A phenylalanine stood out from the helical face of the target, the lysozyme inhibitor LprI N-terminal domain-containing protein from Thalassomonas, and both helices of a 63-residue minibinder closed around its ring.

Target sequence: MYDSDSIDQDDLPDCEAKLKQIRSKSLELCDSFNKFSDECSFLCDAFAAVAREPDCITPETSEGIWYVNYRLKMQIRDYRDQIDEIHQGLQKLKLEQ

Starting binder: ELLKLRRATHRLEAAAEALENASGDPPDPKEALERAVRALRGFLRAKKRFQAEVRRENGLPEQ

Backbone model:
């Protein structure tokens, strides 16, 4: 019986578990980013077009811009919180090494 | 890339708040729209770079 490969140091999992958790959050963020980034790309083109032709802004268009922009603001705040959490987690791990 | 994404996200939020406030009377959101366009472009660049970094790190075999 050979077993020099056995892992006797199960006490390491706290740091490794935290790093794996941060990697998992980064992957989840990347997955959710694709849908959000498609929306951002559309809004970027739409806002640029409106800015070039402000004469086309009707009261209904202005309400639409406000609503879409409010939704963008709420979504970006959620991503801001997720990004800040990942950043803080990596900073803590870096300092603990 | 994470720090750049973090900064671009904060700038996009600020631009969205400015656009919301520019919906005053009379409504003239052109400058705020242009700010939002620049912030969106910056965010999209930073997100693309961050995604590429994360994908590269997870496309490699775990040590």
């Amino acid at each position: 019986m050979y077993d020099s490969d056995s892992i006797d140091q199960d006490d390491l999992p706290d740091c490794e578990a935290k790093l794996k958790q941060i990697r998992s959050k980064s992957l989840e963020l990347c997955d959710s980013f694709n849908k959000f980034s498609d929306e951002c790309s559309f809004l970027c083109d739409a806002f640029a077009a409106v800015a070039r032709e402000p004469d086309c802004i009707t009261p209904e268009t202005s309400e639409g811009i406000w609503y879409v922009n409010y939704r963008l603001k709420m979504q970006i705040r959620d991503y801001r919180d997720q990004i800040d959490e990942i950043h803080q987690g990596l900073q803590k791990l870096k300092l603990e090494q | 890339e994470l720090l750049k994404l973090r900064r671009a996200t904060h700038r996009l939020e600020a631009a969205a708040e400015a656009l919301e406030n520019a919906s005053g009377d009379p409504p003239d959101p052109k400058e705020a729209l242009e700010r939002a366009v620049r912030a969106l472009r910056g965010f999209l660049r930073a997100k693309k770079r961050f995604q590429a970094e994360v994908r590269r790190e997870n496309g490699l075999p775990e040590q």

That ring was target F47. The binder's first helix ran mainly along the target stretch from W66 to H87, and its second followed S26 to A51. All the structures and binding effects described here came from computation, with nothing measured. Each round made one swap in the reference, the best design so far, and only a swap that improved on it was carried forward.

## Round 1: R6K

Binder R6, in the first helix, lay against target I83 and H87 and formed a salt bridge with D84. Grafting R6K onto the reference left its predicted grip unchanged. Lysine kept the bridge and the I83 contact and hydrogen-bonded to H87, so either positive side chain apparently served.

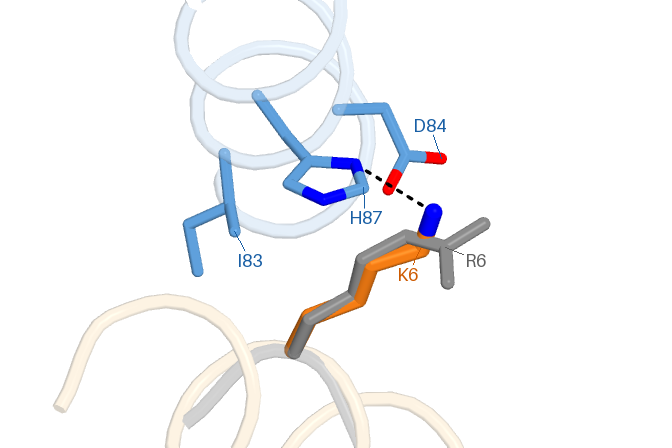
R6K beside target I83, D84 and H87, with the old side chain gray, the new one orange and target residues blue. These views use one predicted model apiece and draw its polar contacts as dashes; only those that persist from model to model count as bonds in the text.

## Round 2: L33F

In the second helix, binder L33 rested on target F47, V50 and A51. Binding was computed for L33F, which neither helped nor hurt. The ring kept those partners and reached target I65, suggesting room for extra bulk but little reward for it.

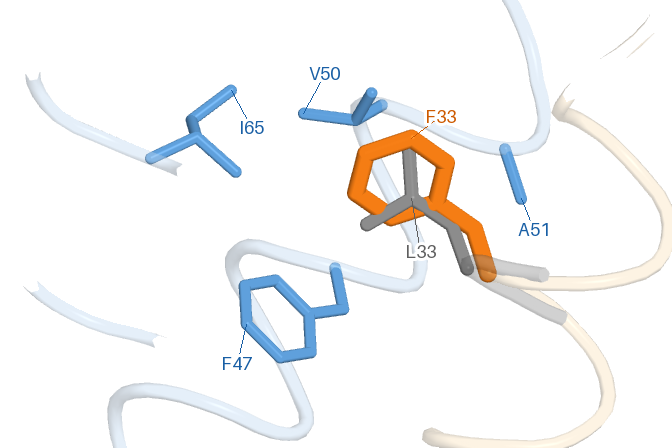
L33F with target F47, V50, A51 and I65.

## Round 3: L40M

Binder L40, midway along the second helix, sat among target C40, L43, C44 and F47. For the L40M variant, modelled affinity held steady. Methionine met the same residues, plausibly because it is similarly hydrophobic and can bend to fit, although binder F43 lost target C40.

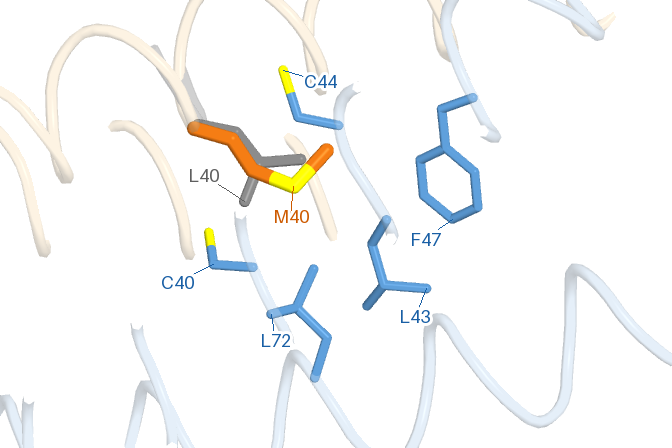
L40M among target C40, L43, C44, F47 and L72.

## Round 4: P29M

Binder P29, near the start of the second helix, only grazed target I57. Placed in the reference, P29M seemed favorable to predicted binding, and it was carried forward. Methionine reached target S62, I65 and W66, probably covering a largely hydrophobic patch that proline was too short to use.

The surroundings adjusted too. Binder L19 gained a backbone hydrogen bond with target W66, binder P26 and K30 met target P54, and binder L40 lost target F47. Removing proline's backbone constraint may therefore have contributed.

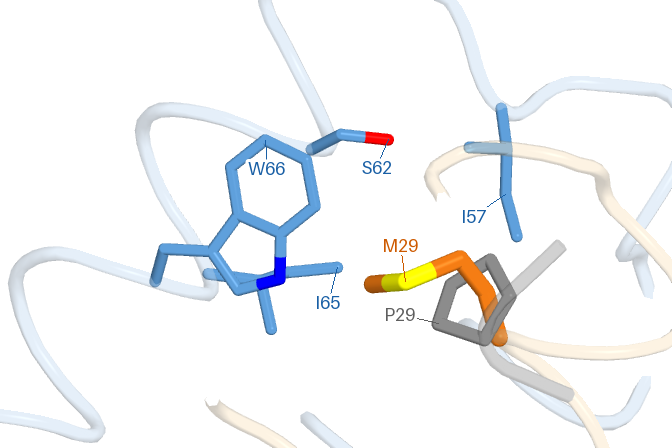
P29M with target I57, S62, I65 and W66.

## Round 5: L12R

Binder L12, in the middle of the first helix, leaned on target I76. All told, the L12R variant was predicted to bind far more weakly. Arginine still touched I76 and hydrogen-bonded to target N69, but binder T9 and E13 both lost I76, and T9 also lost target I83. Pushing a long, charged group into a hydrophobic seam likely cost much more than the hydrogen bond repaid.

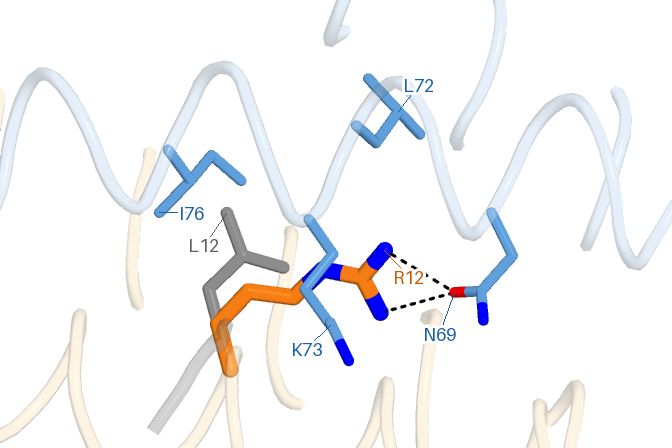
L12R with target N69, L72, K73 and I76.

## Round 6: A16Y

A turn further on, binder A16 touched target K73 and made a backbone hydrogen bond with N69. Grafting A16Y onto the reference loosened its modelled grip. Tyrosine kept both interactions and added packing against target N69, L72 and I76, while binder E13 lost packing with target R77 and binder L40 with target L43. The ring may have been too bulky for the space between the helices.

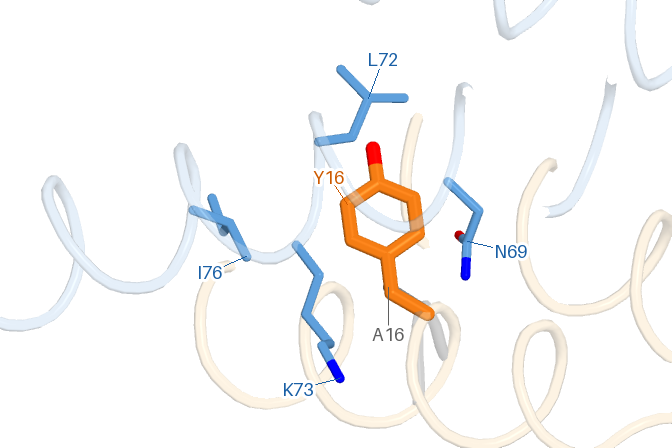
A16Y with target N69, L72, K73 and I76.

## Round 7: L40W

Binder L40 now contacted target C40, L43, C44 and L72. Binding was modelled for L40W, which hurt it. Tryptophan retained those neighbors, but binder T9, A36 and F43 lost target I76, F47 and C40, respectively. Since methionine had been tolerated, the large, rigid indole was the likely trouble.

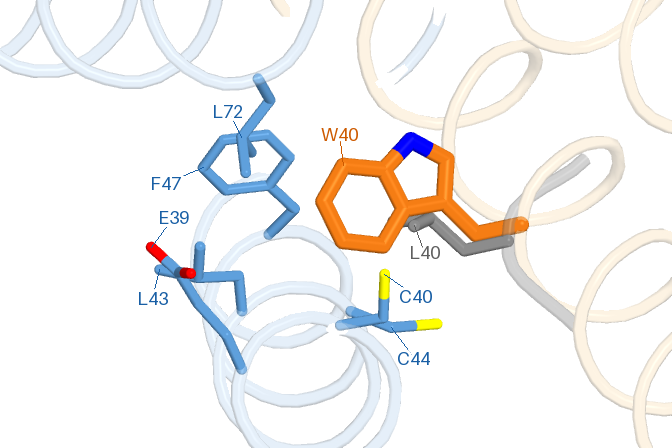
L40W among target E39, C40, L43, C44, F47 and L72.

## Round 8: H10Q

Binder H10, in the first helix, lay against target R80 and hydrogen-bonded to D84. For the H10Q variant, predicted affinity held steady. Glutamine made no lasting contact with the target, which suggested that the histidine's interactions were worth little.

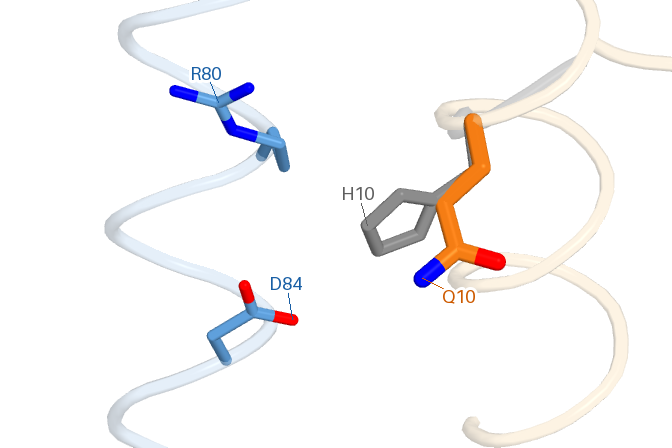
H10Q with target R80 and D84.

## Round 9: L60I

Binder L60, in the loop after the second helix, just brushed target L27. In the reference, L60I appeared inconsequential for computed binding. Isoleucine made the same glancing contact, presumably too peripheral for its branching to matter.

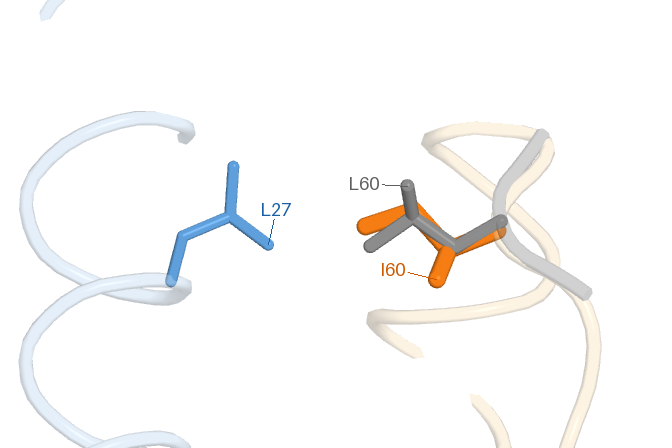
L60I near target L27.

## Round 10: F43Y

From the second helix, binder F43 spanned target F33, F36, C40 and I76. Overall, the F43Y variant was expected to bind no differently. Tyrosine lost F33 but held the rest, so the remaining ring contacts seemed sufficient and the hydroxyl tolerable.

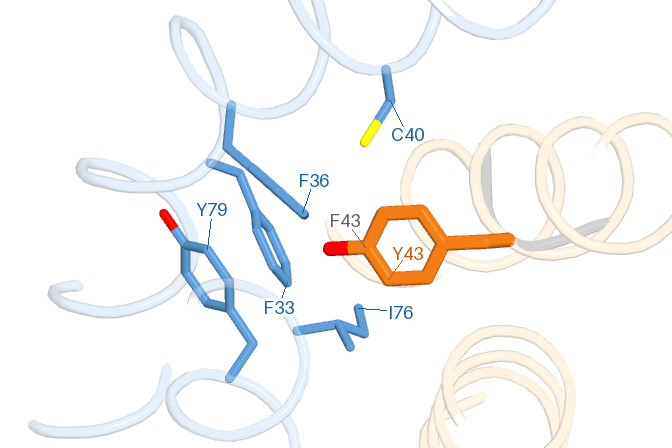
F43Y with target F33, F36, C40, I76 and Y79.

## Round 11: A16V

Binder A16 still sat against target K73, its backbone bonded to N69. Grafting on A16V left the predicted grip as it was. Valine added target L72, and binder E20 settled against K73. Binder E13 and L40 shed the same contacts as with tyrosine, so those losses alone were unlikely to explain tyrosine's penalty.

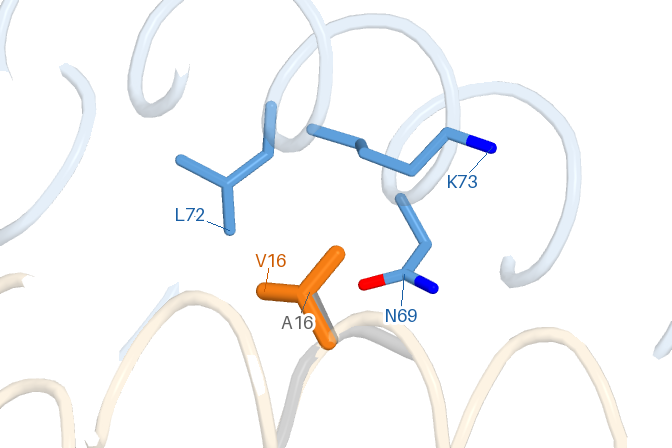
A16V with target N69, L72 and K73.

## Round 12: G24L

Binder G24, in the loop between the helices, skimmed target I57, S62 and W66. Binding was computed for G24L, which made no real difference. Leucine itself hardly engaged the target. Binder P26 gained target D55, but binder M29 lost target S62 and W66, and binder L19 lost its bond to W66. The contacts did not explain why these losses went unpenalized.

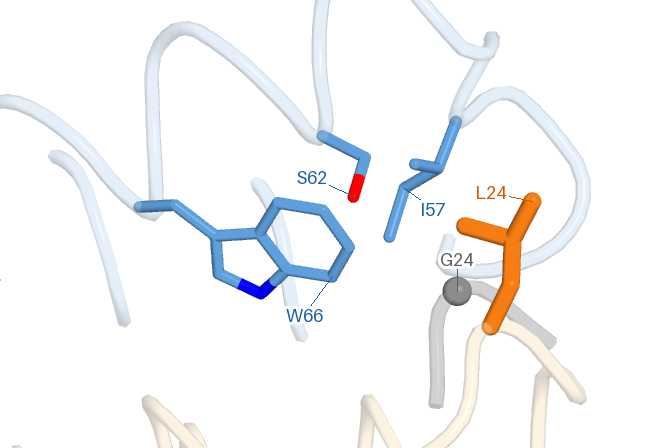
G24L near target I57, S62 and W66.

## Round 13: V54I

Late in the second helix, binder V54 covered target S26, L27 and C30. With V54I, modelled affinity stayed about level. Isoleucine covered the same residues, its extra carbon apparently finding nothing useful to bury.

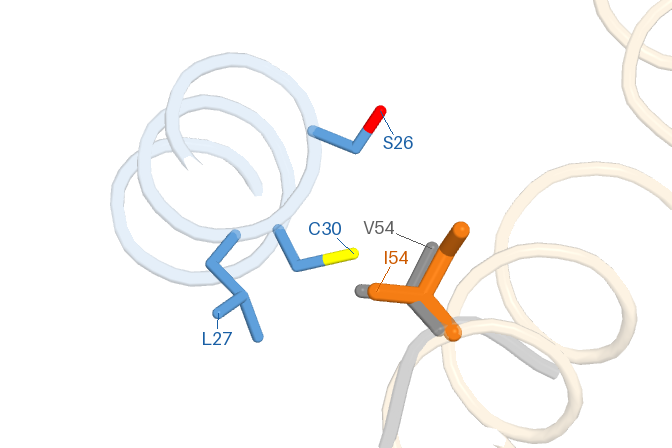
V54I with target S26, L27 and C30.

## Round 14: E17Q

Binder E17, in the first helix, formed a salt bridge with target R77. Placing E17Q in the reference seemed immaterial to predicted binding. Glutamine hydrogen-bonded to target K73 instead, perhaps offsetting the lost bridge. Binder L3, E13 and L44 also gave up packing against target H87, R80 and S41, respectively.

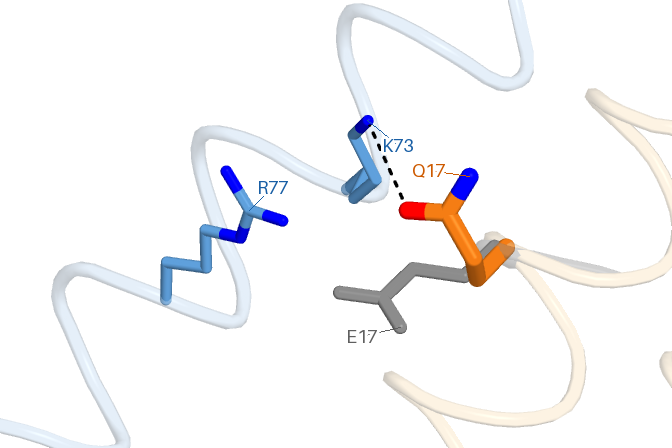
E17Q with target K73 and R77.

## Round 15: L5Y

Early in the first helix, binder L5 fitted between target F33 and I83. On balance, the L5Y variant was predicted to bind more weakly. Tyrosine kept both partners, but its neighbors rearranged. Binder R6 and T9 lost target I83, and R6 lost H87, while binder L2, R6 and H10 made new contacts with target I83, D84 and R80, respectively. The larger ring may have seated this end of the helix less well.

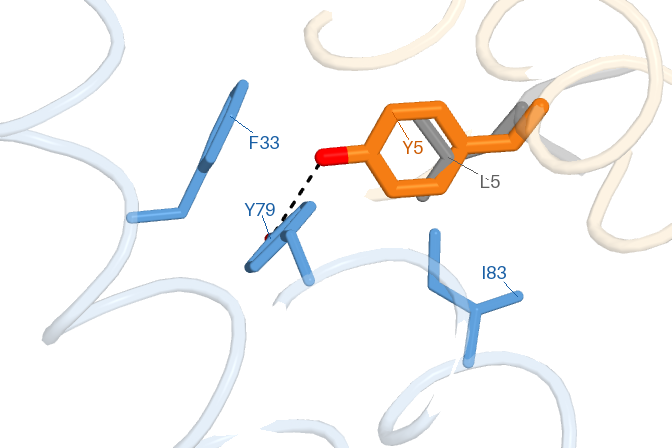
L5Y with target F33, Y79 and I83.

## Round 16: A16I

Binder A16 offered target K73 only a methyl group, alongside its backbone bond to N69. Grafting on A16I left the computed grip essentially unchanged. Isoleucine added target L72 and I76, with the same losses elsewhere as valine and tyrosine. The position seemed to accept branched aliphatic groups, with tyrosine exceeding the available room.

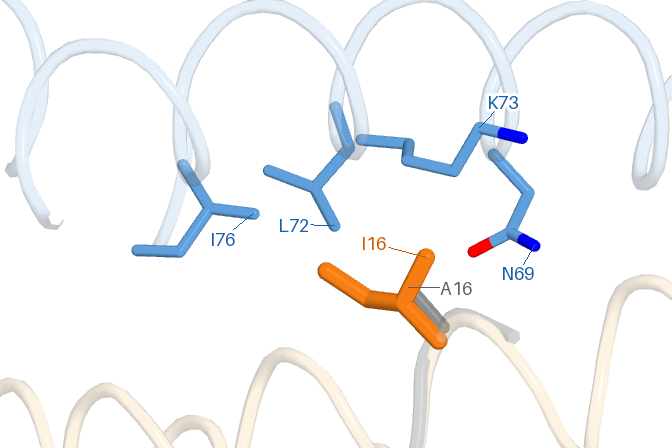
A16I with target N69, L72, K73 and I76.

## Round 17: H10Y

Binder H10 still touched target R80 and hydrogen-bonded to D84. Binding was modelled for H10Y, which neither helped nor hurt. Tyrosine preserved both interactions and also lay against D84, while binder M29 lost target S62. Like glutamine, it pointed to a permissive position.

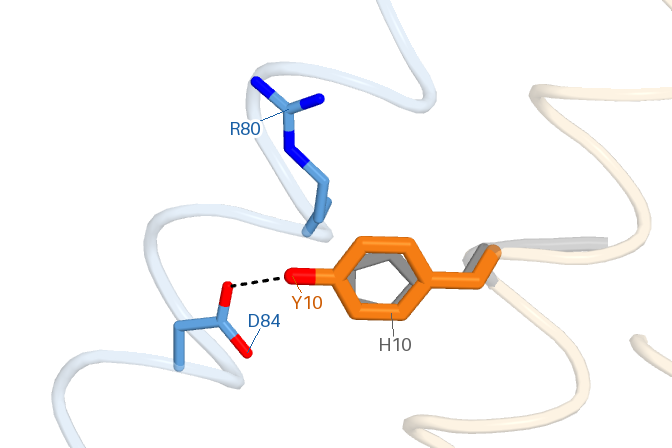
H10Y with target R80 and D84.

## Round 18: K47T

Binder K47, in the second helix, lay across target F33 and S37 and hydrogen-bonded to the serine. For the K47T variant, predicted affinity improved, and it became the reference. Threonine touched only target F33, and binder F43 lost its contact with that ring, so the contacts alone did not explain the gain. Possibly a short, neutral side chain avoided the cost of immobilizing and partly burying a lysine.

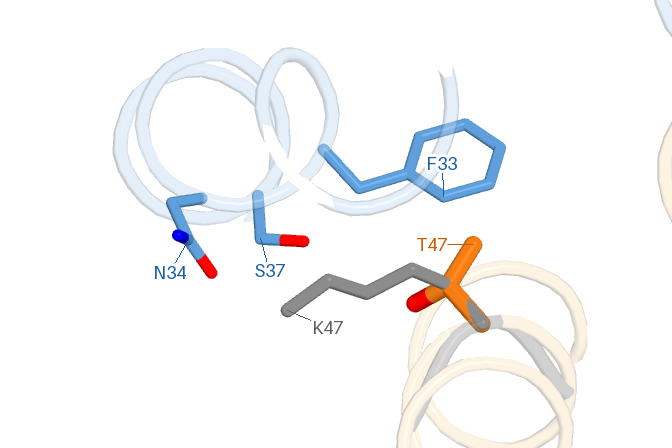
K47T with target F33, N34 and S37.

## The final design

The best design combined P29M and K47T, and its predicted binding was far better than that of the start, with a confidently modelled interface.

Final binder: ELLKLRRATHRLEAAAEALENASGDPPDMKEALERAVRALRGFLRATKRFQAEVRRENGLPEQ

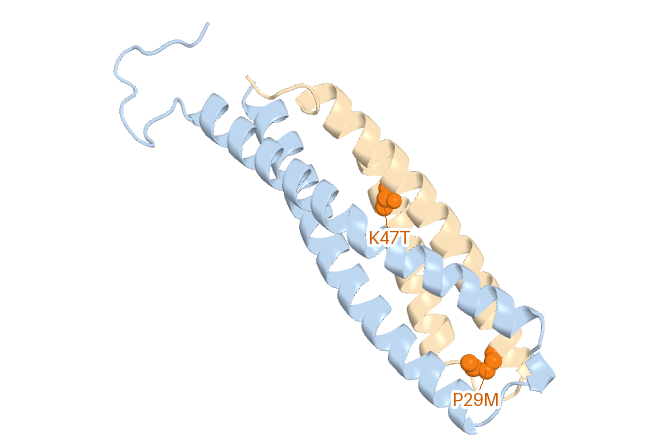
The final complex, with the target pale blue, the binder pale orange and the side chains changed by P29M and K47T as orange spheres.

## What this target wants

The predictions favored a hydrophobic seam of moderately sized side chains: binder L5 against target F33 and I83, binder L12 against target I76, and leucine or methionine at binder position 40 against target C40, L43 and C44. Binder L19, L33, A36 and V37 surrounded target F47, and either phenylalanine or tyrosine suited binder position 43. Methionine at binder position 29 extended the seam toward target I65 and W66, and threonine was preferred to lysine at binder position 47, beside target F33.

Along the polar flank, binder E13, E17 and E20 paired with the target's basic K73, R77 and R80, although the charge at 17 appeared dispensable and the other two were never varied. Arginine or lysine at binder position 6 matched target D84. Binder positions 10, 24, 33, 54 and 60 tolerated the swaps tried without benefiting.

The predictions disfavored arginine at binder position 12 most strongly, and also tyrosine at 5 or 16 and tryptophan at 40. At position 16 they favored staying with alanine, valine or isoleucine, even though tyrosine touched more of the target.